The target is an Lrp/AsnC family transcriptional regulator from Micrococcales.

Target sequence: MALDGIDRAIIGELSRDGRASYQQLSQAVGLAPNTVADRMRRLRESGVITGSTVVIDERALGMELGVLSDIKLHDGVSRVEFAESLTKVPQVIGALRLTGEYDYQLHIVCSGASELESVIEVLKSEYDVASVNSRLILREVPVDKAKLLEVVP

Starting minibinder sequence: LPPKLFSKSADGFTAGIKEAAADDPDFPDPEEREYVLRILAKGVEVIKKSPKKEKEFVRRGKEALKDMSPLKAGVDVALAVIEEGPN

Co-folded model of the target and the binder:
Amino acid sequence: MALDGIDRAIIGELSRDGRASYQQLSQAVGLAPNTVADRMRRLRESGVITGSTVVIDERALGMELGVLSDIKLHDGVSRVEFAESLTKVPQVIGALRLTGEYDYQLHIVCSGASELESVIEVLKSEYDVASVNSRLILREVPVDKAKLLEVVP
Amino acid sequence: LPPKLFSKSADGFTAGIKEAAADDPDFPDPEEREYVLRILAKGVEVIKKSPKKEKEFVRRGKEALKDMSPLKAGVDVALAVIEEGPN
């Protein structure tokens, strides 16, 4: 799907305010609300906009410890079954399937080191993880995904 | 180097890390330093429950100081020791 300048303006405004109404978008891009609604429908149907969600501060929930964990599975472990099992571990809030030495990188959040130790033990004992190498997340650096539009033809 | 970095205990070693933290070139932001120190302290409480883990933490922490700044050495080694499990 090719994005035009109106599509880019809509995505840009939603990146600043994900709750922007069609009236607010209409004012921002200079088009009638019906036209904005049609553009939004096309952006969702094409899969350019895949959804919306809340943005949660994990530390506000008491999850003071955040790590990125490189995971190596034992040989012969089903990668599909492992990925499905991650839905059962609530402390895992992100997962990437990787090439290279490790099989996955997990974003794990915990209330502290004792809980992290427990999560790692579950991964090893119940989900056939062979090794884990974690790094502490000091903070997230805010990056606006809508900037990608600057290089999309 | 703070003398506590030569301690055999995790508490003593960590106190040495804390003394060195103000001058850690990788952590100029005091909020980041304080966060790392808080996480390290929590990790040490877990590590101290196992004499084997405590010994490894201190040994590997001292070795890591050769190549890492104090806060990185402390927290990265603490996490590695915690992740290796009770065995």

The structures and the effects of every sequence change are inferred from computer predictions rather than measured.

Does changing the binder's isoleucine 82 to serine enhance affinity for the target, reduce it or leave it alone? It reduces predicted affinity, so the starting design stays. Ile82, in the binder's fourth helix, rests against target Glu117. With serine, the complex cannot be modelled with confidence. A small polar side chain probably cannot replace the hydrocarbon surface that isoleucine offers the target helix.

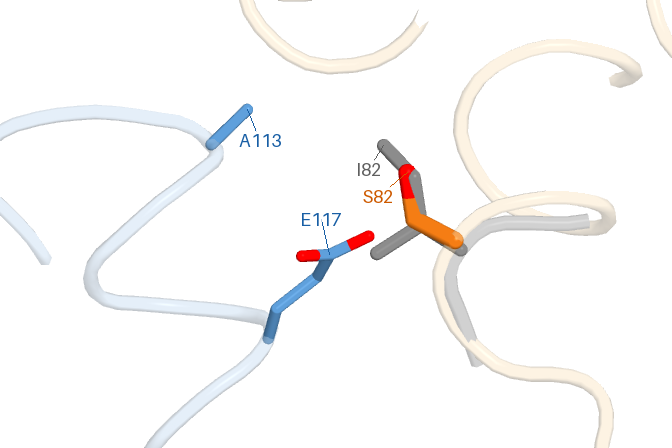
Isoleucine 82 to serine near target Ala113 and Glu117, with the old side chain gray, the new one orange and target residues blue. Dashes in these pictures mark polar contacts in a single prediction; some don't hold up in repeat predictions, and the text doesn't count them.

What would you expect from changing the binder's tyrosine 35 to glutamate? Expect weaker binding, so tyrosine stays. From the second helix, Tyr35 lies against target Arg59, Leu136 and Leu138, and hydrogen bonds to Arg59 and the Glu64 backbone. The variant has no reliable predicted placement, but an acid seems a poor substitute for a ring beside these leucines.

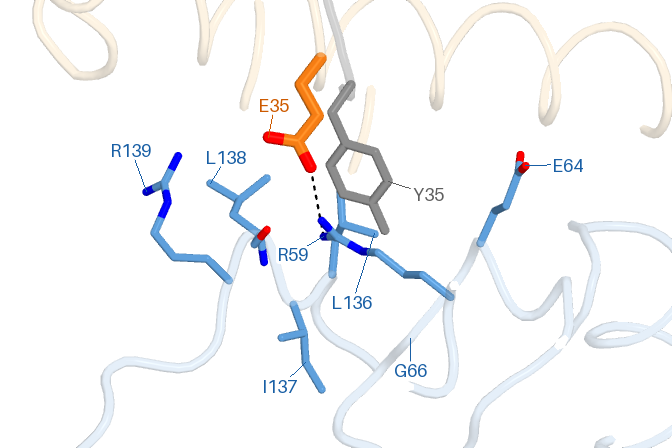
Tyrosine 35 to glutamate, with target residues including Arg59, Glu64, Leu136 and Leu138.

Does changing valine 75 to alanine give a better binder than the best design so far? No, they are predicted to be on par, and valine stays. Val75, in the fourth helix, contacts target Leu136, which the shorter alanine hardly reaches. Binder Leu79 gains a contact with target Ser134, which may compensate.

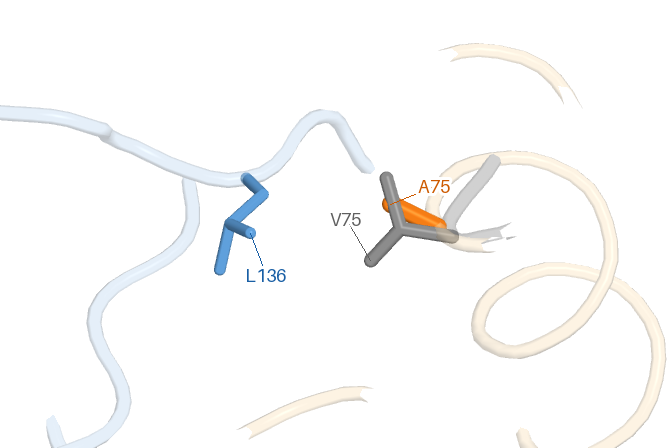
Valine 75 to alanine beside target Leu136.

After changing proline 86 to asparagine, does the binder attach better? No, modelled binding is about as before, and proline is retained. Either residue in this loop only grazes target Glu121. Binder Leu79 loses its contact with target Val67 at no evident cost.

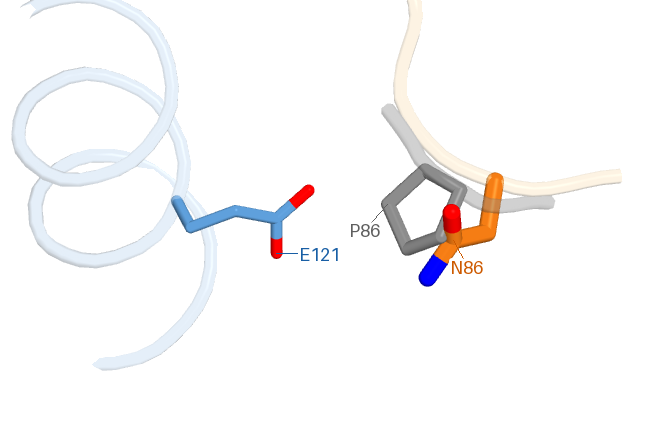
Proline 86 to asparagine near target Glu121.

Consider changing proline 86 to lysine: does it raise, lower or preserve binding? It preserves predicted binding and is not adopted. Lysine could in principle pair with target Glu121, but it makes no lasting contact with the target. A nearby opposite charge does not guarantee a salt bridge.

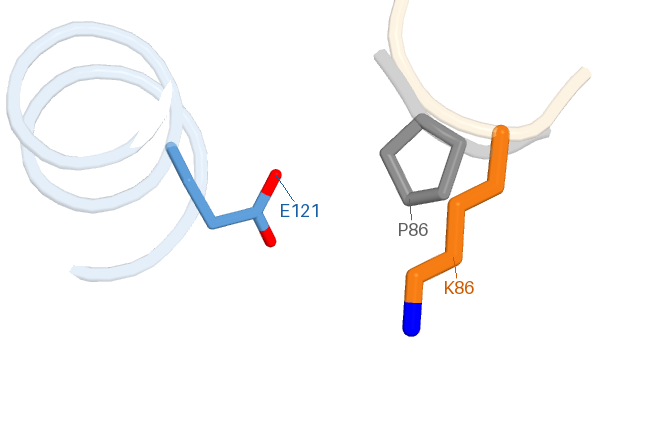
Proline 86 to lysine near target Glu121.

Does the isoleucine 82 to glutamate variant lose affinity? Yes, predicted affinity falls sharply, and isoleucine stays. No dependable bound arrangement emerges, so the new contacts are unknown. A likely reason is that the substitution removes a hydrophobic contact with target Glu117 and also puts a negative charge beside that acid.

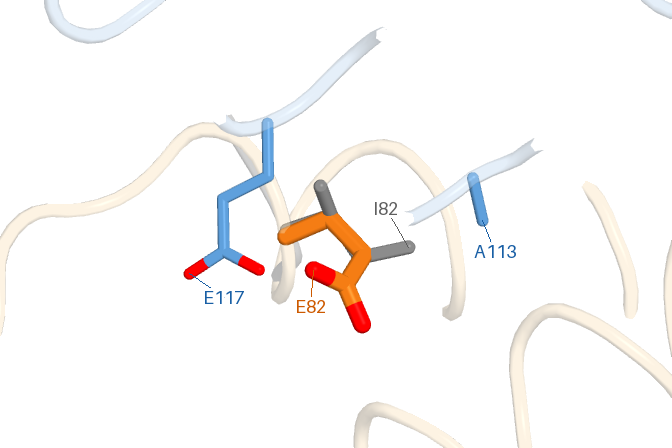
Isoleucine 82 to glutamate near target Ala113 and Glu117.

Is changing tyrosine 35 to valine together with glutamate 83 to aspartate affinity-enhancing, affinity-reducing or neutral? It is neutral in the prediction, and the pair is set aside. Val35 keeps none of tyrosine's steady contacts. In the fourth helix, Asp83 trades a contact with target Ile120 for ones with Val132 and Asn133. Binder Ile82 also reaches target Leu116, and binder Pro86 meets target Glu117 and Glu121. Gains and losses may cancel, though this step alone cannot separate them.

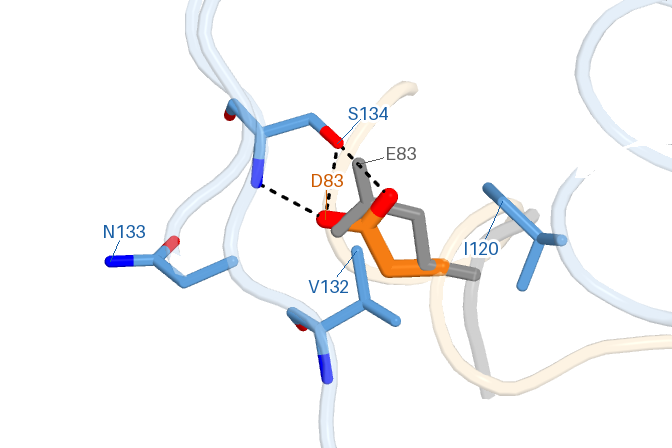
Glutamate 83 to aspartate among target Ile120, Val132, Asn133 and Ser134.

What should happen on changing isoleucine 39 to valine? Expect roughly unchanged binding, so isoleucine remains. Both side chains reach from the second helix to target Leu65 and Leu136, suggesting that this hydrophobic patch accepts a slightly smaller partner. Binder Lys42 loses its salt bridge to target Glu64, and binder Leu79 its contact with target Val67, without a clear penalty.

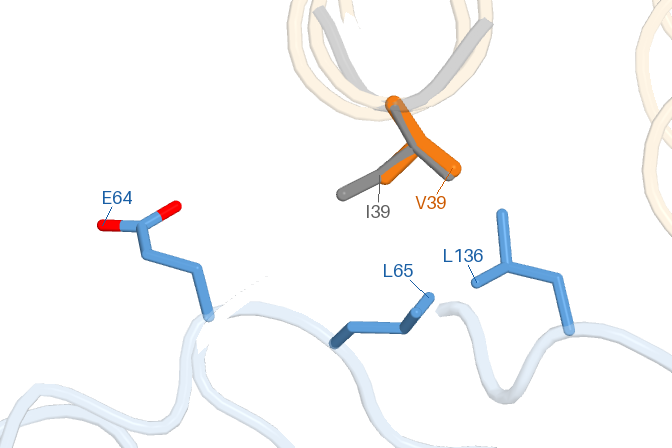
Isoleucine 39 to valine beside target Glu64, Leu65 and Leu136.

Is the version with only glutamate 83 to aspartate a better binder than the best design so far? Yes, it is predicted to be better, and Asp83 is carried forward. Both acids hydrogen bond to the side chain and backbone of target Ser134, and through their own backbone to target Lys124. The shorter aspartate leaves target Ile120 and settles against Val132 and Asn133, apparently a closer fit to that strand.

Nearby, binder Glu84 gains a backbone hydrogen bond to target Lys124, while binder Ile82 and Pro86 gain contacts with target Leu116 and Glu117, respectively. The result implies that valine at binder position 35 cancelled this benefit in the earlier pair.

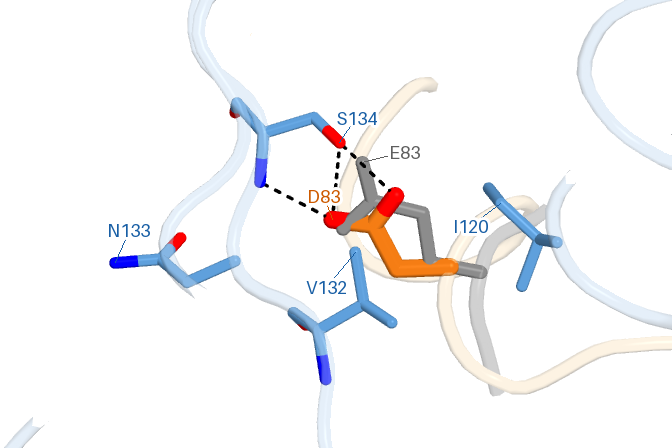
Glutamate 83 to aspartate, with target Ile120, Val132, Asn133 and Ser134.

After changing glutamate 32 to aspartate and isoleucine 82 to leucine, does the binder attach better? No, it is predicted to attach about as before, and neither is kept. Asp32, in the second helix, retains the salt bridge to target Arg139 but loses contact with Leu138. Leu82 only brushes the target helix where isoleucine sits against Leu116 and Glu117. A new salt bridge from binder Asp29 to target Arg139 may offset the looser packing.

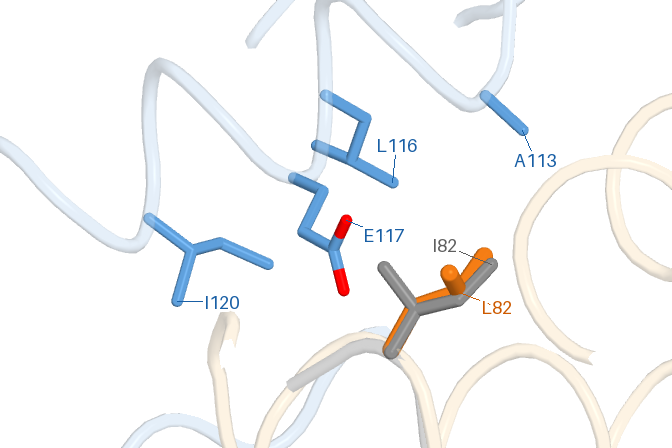
Isoleucine 82 to leucine among target Ala113, Leu116, Glu117 and Ile120.

Consider changing lysine 42 to glutamine: does binding rise, fall or hold? Predicted binding rises, and Gln42 joins Asp83 in the best design so far. This second-helix position exchanges a salt bridge with target Glu64 for a hydrogen bond to the backbone of target Ala113, while binder Pro86 loses contact with target Glu117. Salt bridges open to water often contribute little, so a well-placed backbone hydrogen bond may be worth more here.

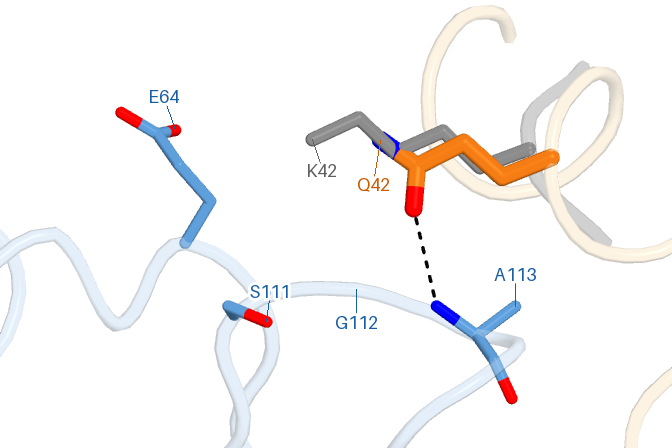
Lysine 42 to glutamine near target Glu64, Ser111, Gly112 and Ala113.

Does the valine 75 to tyrosine variant lose affinity? Yes, computed affinity drops, so valine stays. Tyrosine still contacts target Leu136, while binder Leu79 parts from target Val67. That loss also occurs in neutral steps, so the contacts do not fully explain the result. The ring may simply be too bulky.

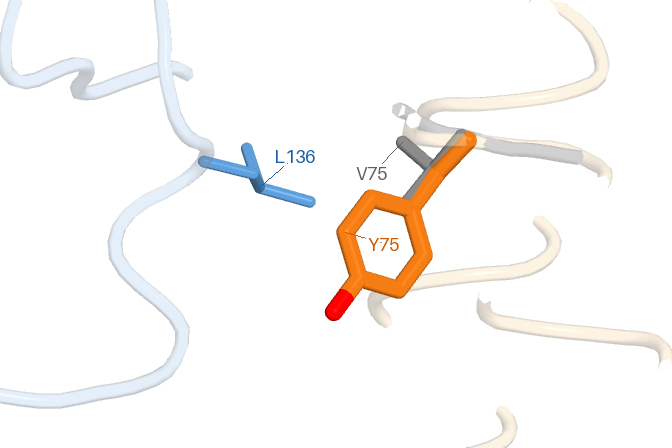
Valine 75 to tyrosine beside target Leu136.

Would you class tyrosine 35 to asparagine as enhancing, reducing or neutral for affinity? It is predicted to reduce affinity and is dropped. Asparagine holds neither the packing against target Arg59, Leu136 and Leu138 nor the hydrogen bond to the Glu64 backbone. Hydrogen-bonding ability seems insufficient without the ring's reach and broad surface.

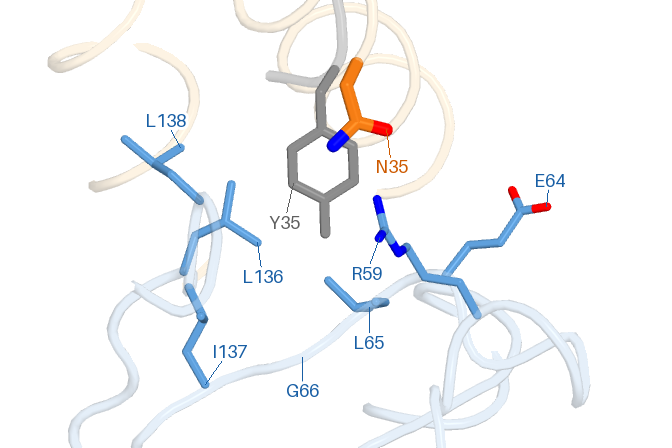
Tyrosine 35 to asparagine, with target residues including Arg59, Glu64, Leu136 and Leu138.

What would you expect from changing aspartate 83 to lysine? Expect much weaker binding, so aspartate remains. Lysine touches target Ile120, Val132 and Asn133 and bonds to the Val132 backbone, but gives up the hydrogen bonds to Ser134 that both acids make. That loss plausibly matters most. In addition, binder Glu84 loses its bond to target Lys124, binder Leu79 leaves target Val67, and binder Arg38 comes close to the likewise positive target Arg59.

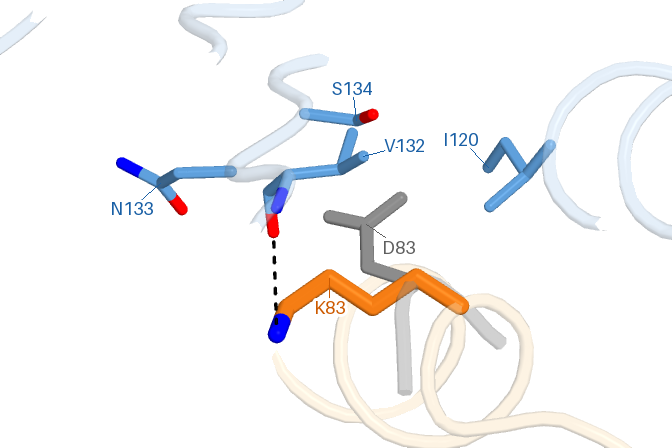
Aspartate 83 to lysine among target Ile120, Val132, Asn133 and Ser134.

Does combining tyrosine 35 to valine with isoleucine 82 to lysine improve on the best design so far? No, it gives a far poorer predicted binder, and both are discarded. The modelled complex is too uncertain for contacts to be read. Each substitution removes a side chain that packs against the target, but their shares of the damage cannot be separated.

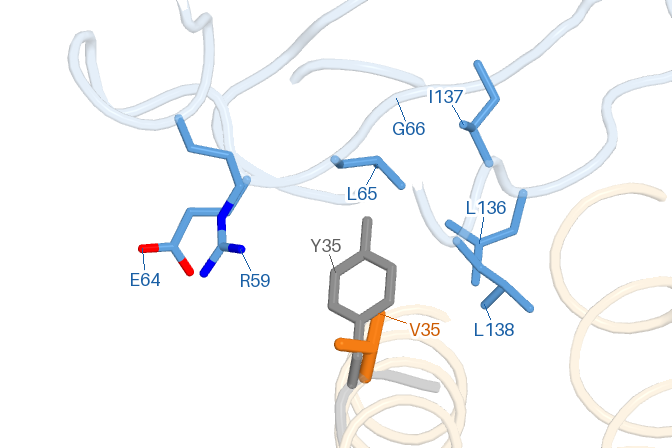
Tyrosine 35 to valine, with target residues including Arg59, Glu64, Leu136 and Leu138.

After changing isoleucine 82 to tryptophan, does the binder attach better? No, it is predicted to attach far less well, and isoleucine stays. Tryptophan lies against target Ala113 and Leu116 instead of Glu117. Binder Leu79 loses target Val67, and binder Arg38 approaches the like charge of target Arg59. These wider changes suggest that the large ring disturbs how the binder sits, so hydrophobicity alone seems not to be enough.

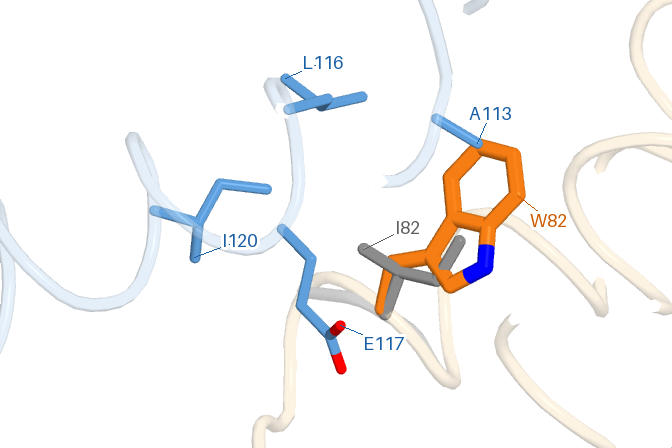
Isoleucine 82 to tryptophan among target Ala113, Leu116, Glu117 and Ile120.

Consider changing isoleucine 17 to valine: does it raise, lower or preserve binding? It preserves modelled binding and is not taken up. Neither residue at this position in the binder's first helix keeps contact with the target, which probably explains why a small trim makes so little difference.

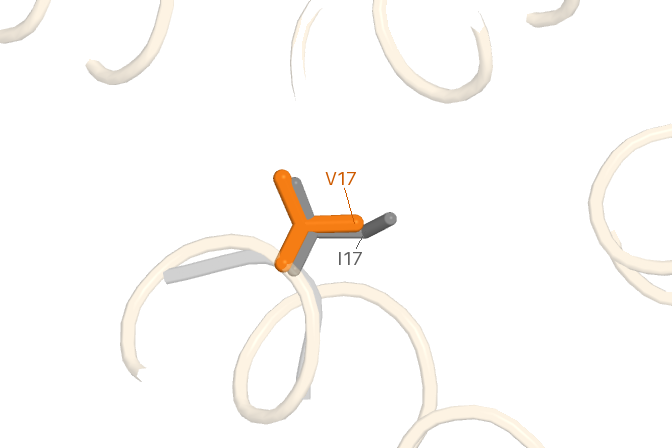
Isoleucine 17 to valine, with no target residue close enough to be drawn.

Does the variant with valine 36 to alanine and glycine 43 to leucine lose affinity? No, it gains predicted affinity, and both second-helix substitutions are carried forward. Ala36, like valine, only skims target Leu136 and Leu138. Leu43 rests against target Ala113, which glycine scarcely reaches, while binder Leu79 loses contact with target Val67. The added hydrophobic packing is a plausible explanation, but neither substitution is tested alone, so the credit belongs to the pair.

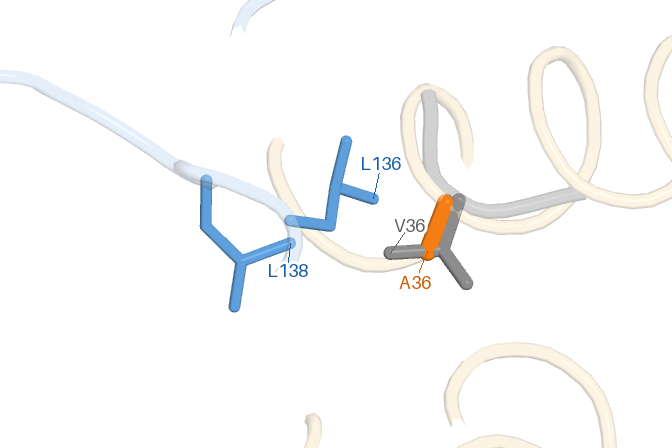
Valine 36 to alanine near target Leu136 and Leu138.

Is changing aspartate 76 to threonine along with valine 81 to isoleucine affinity-enhancing, affinity-reducing or neutral? The prediction is neutral, and neither is kept. Both positions lie in the binder's fourth helix, close in sequence to interface residues, yet neither engages the target consistently before or after the change.

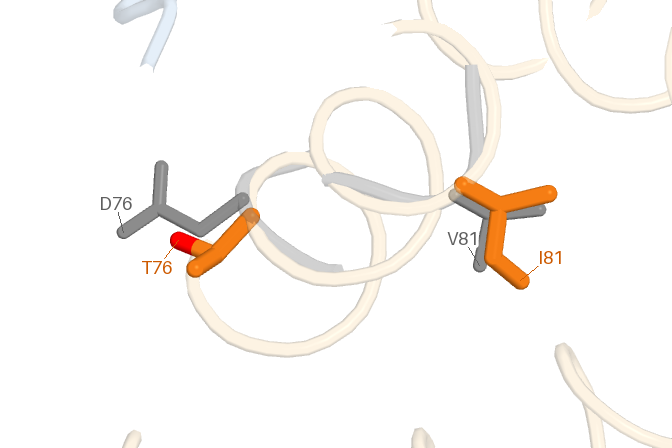
Aspartate 76 to threonine and valine 81 to isoleucine, with no target residue near enough to be drawn.

The best design overall carries valine 36 to alanine, lysine 42 to glutamine, glycine 43 to leucine and glutamate 83 to aspartate. It ranks far above the starting design in predicted binding, and its interface is modelled with confidence.

Final sequence: LPPKLFSKSADGFTAGIKEAAADDPDFPDPEEREYALRILAQLVEVIKKSPKKEKEFVRRGKEALKDMSPLKAGVDVALAVIDEGPN

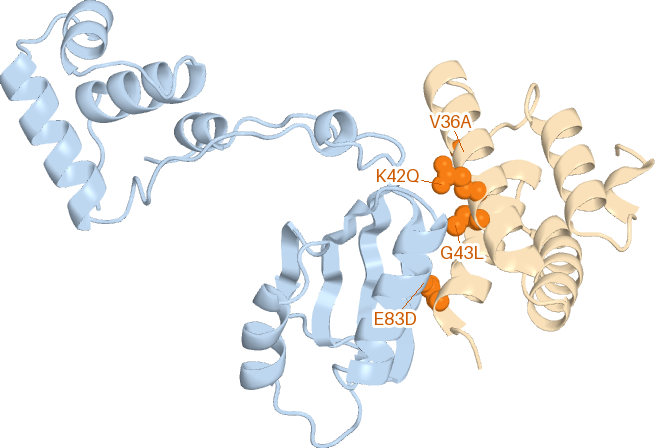
The whole final complex, with the target pale blue, the binder pale orange and side chains that differ from the start as orange spheres.

Against this target, the predictions favor an interface carried by the binder's second and fourth helices. On the second, they favor tyrosine at 35, spanning target Arg59, Leu136 and Leu138, and isoleucine or valine at 39, against target Leu65 and Leu136. Glutamine is preferred to lysine at 42, where it bonds to the backbone of target Ala113. Leucine at 43 covers that same alanine and is favored together with alanine at 36. Either acid at binder position 32 pairs with target Arg139.

On the fourth helix, the predictions favor a small hydrophobic residue at 75 and a medium-sized one at 82: isoleucine, or perhaps leucine, which is tried only in a pair. Binder Leu79, never varied, lies along target Ser134, Arg135 and Leu136. At 83 they favor a short acid that hydrogen bonds to target Ser134. Changes at binder positions 17, 76, 81 and 86 make little predicted difference. The choices to avoid are glutamate, asparagine and probably valine at 35, tyrosine at 75 and serine at 82, and above all glutamate or tryptophan at 82, lysine at 83, and valine at 35 combined with lysine at 82.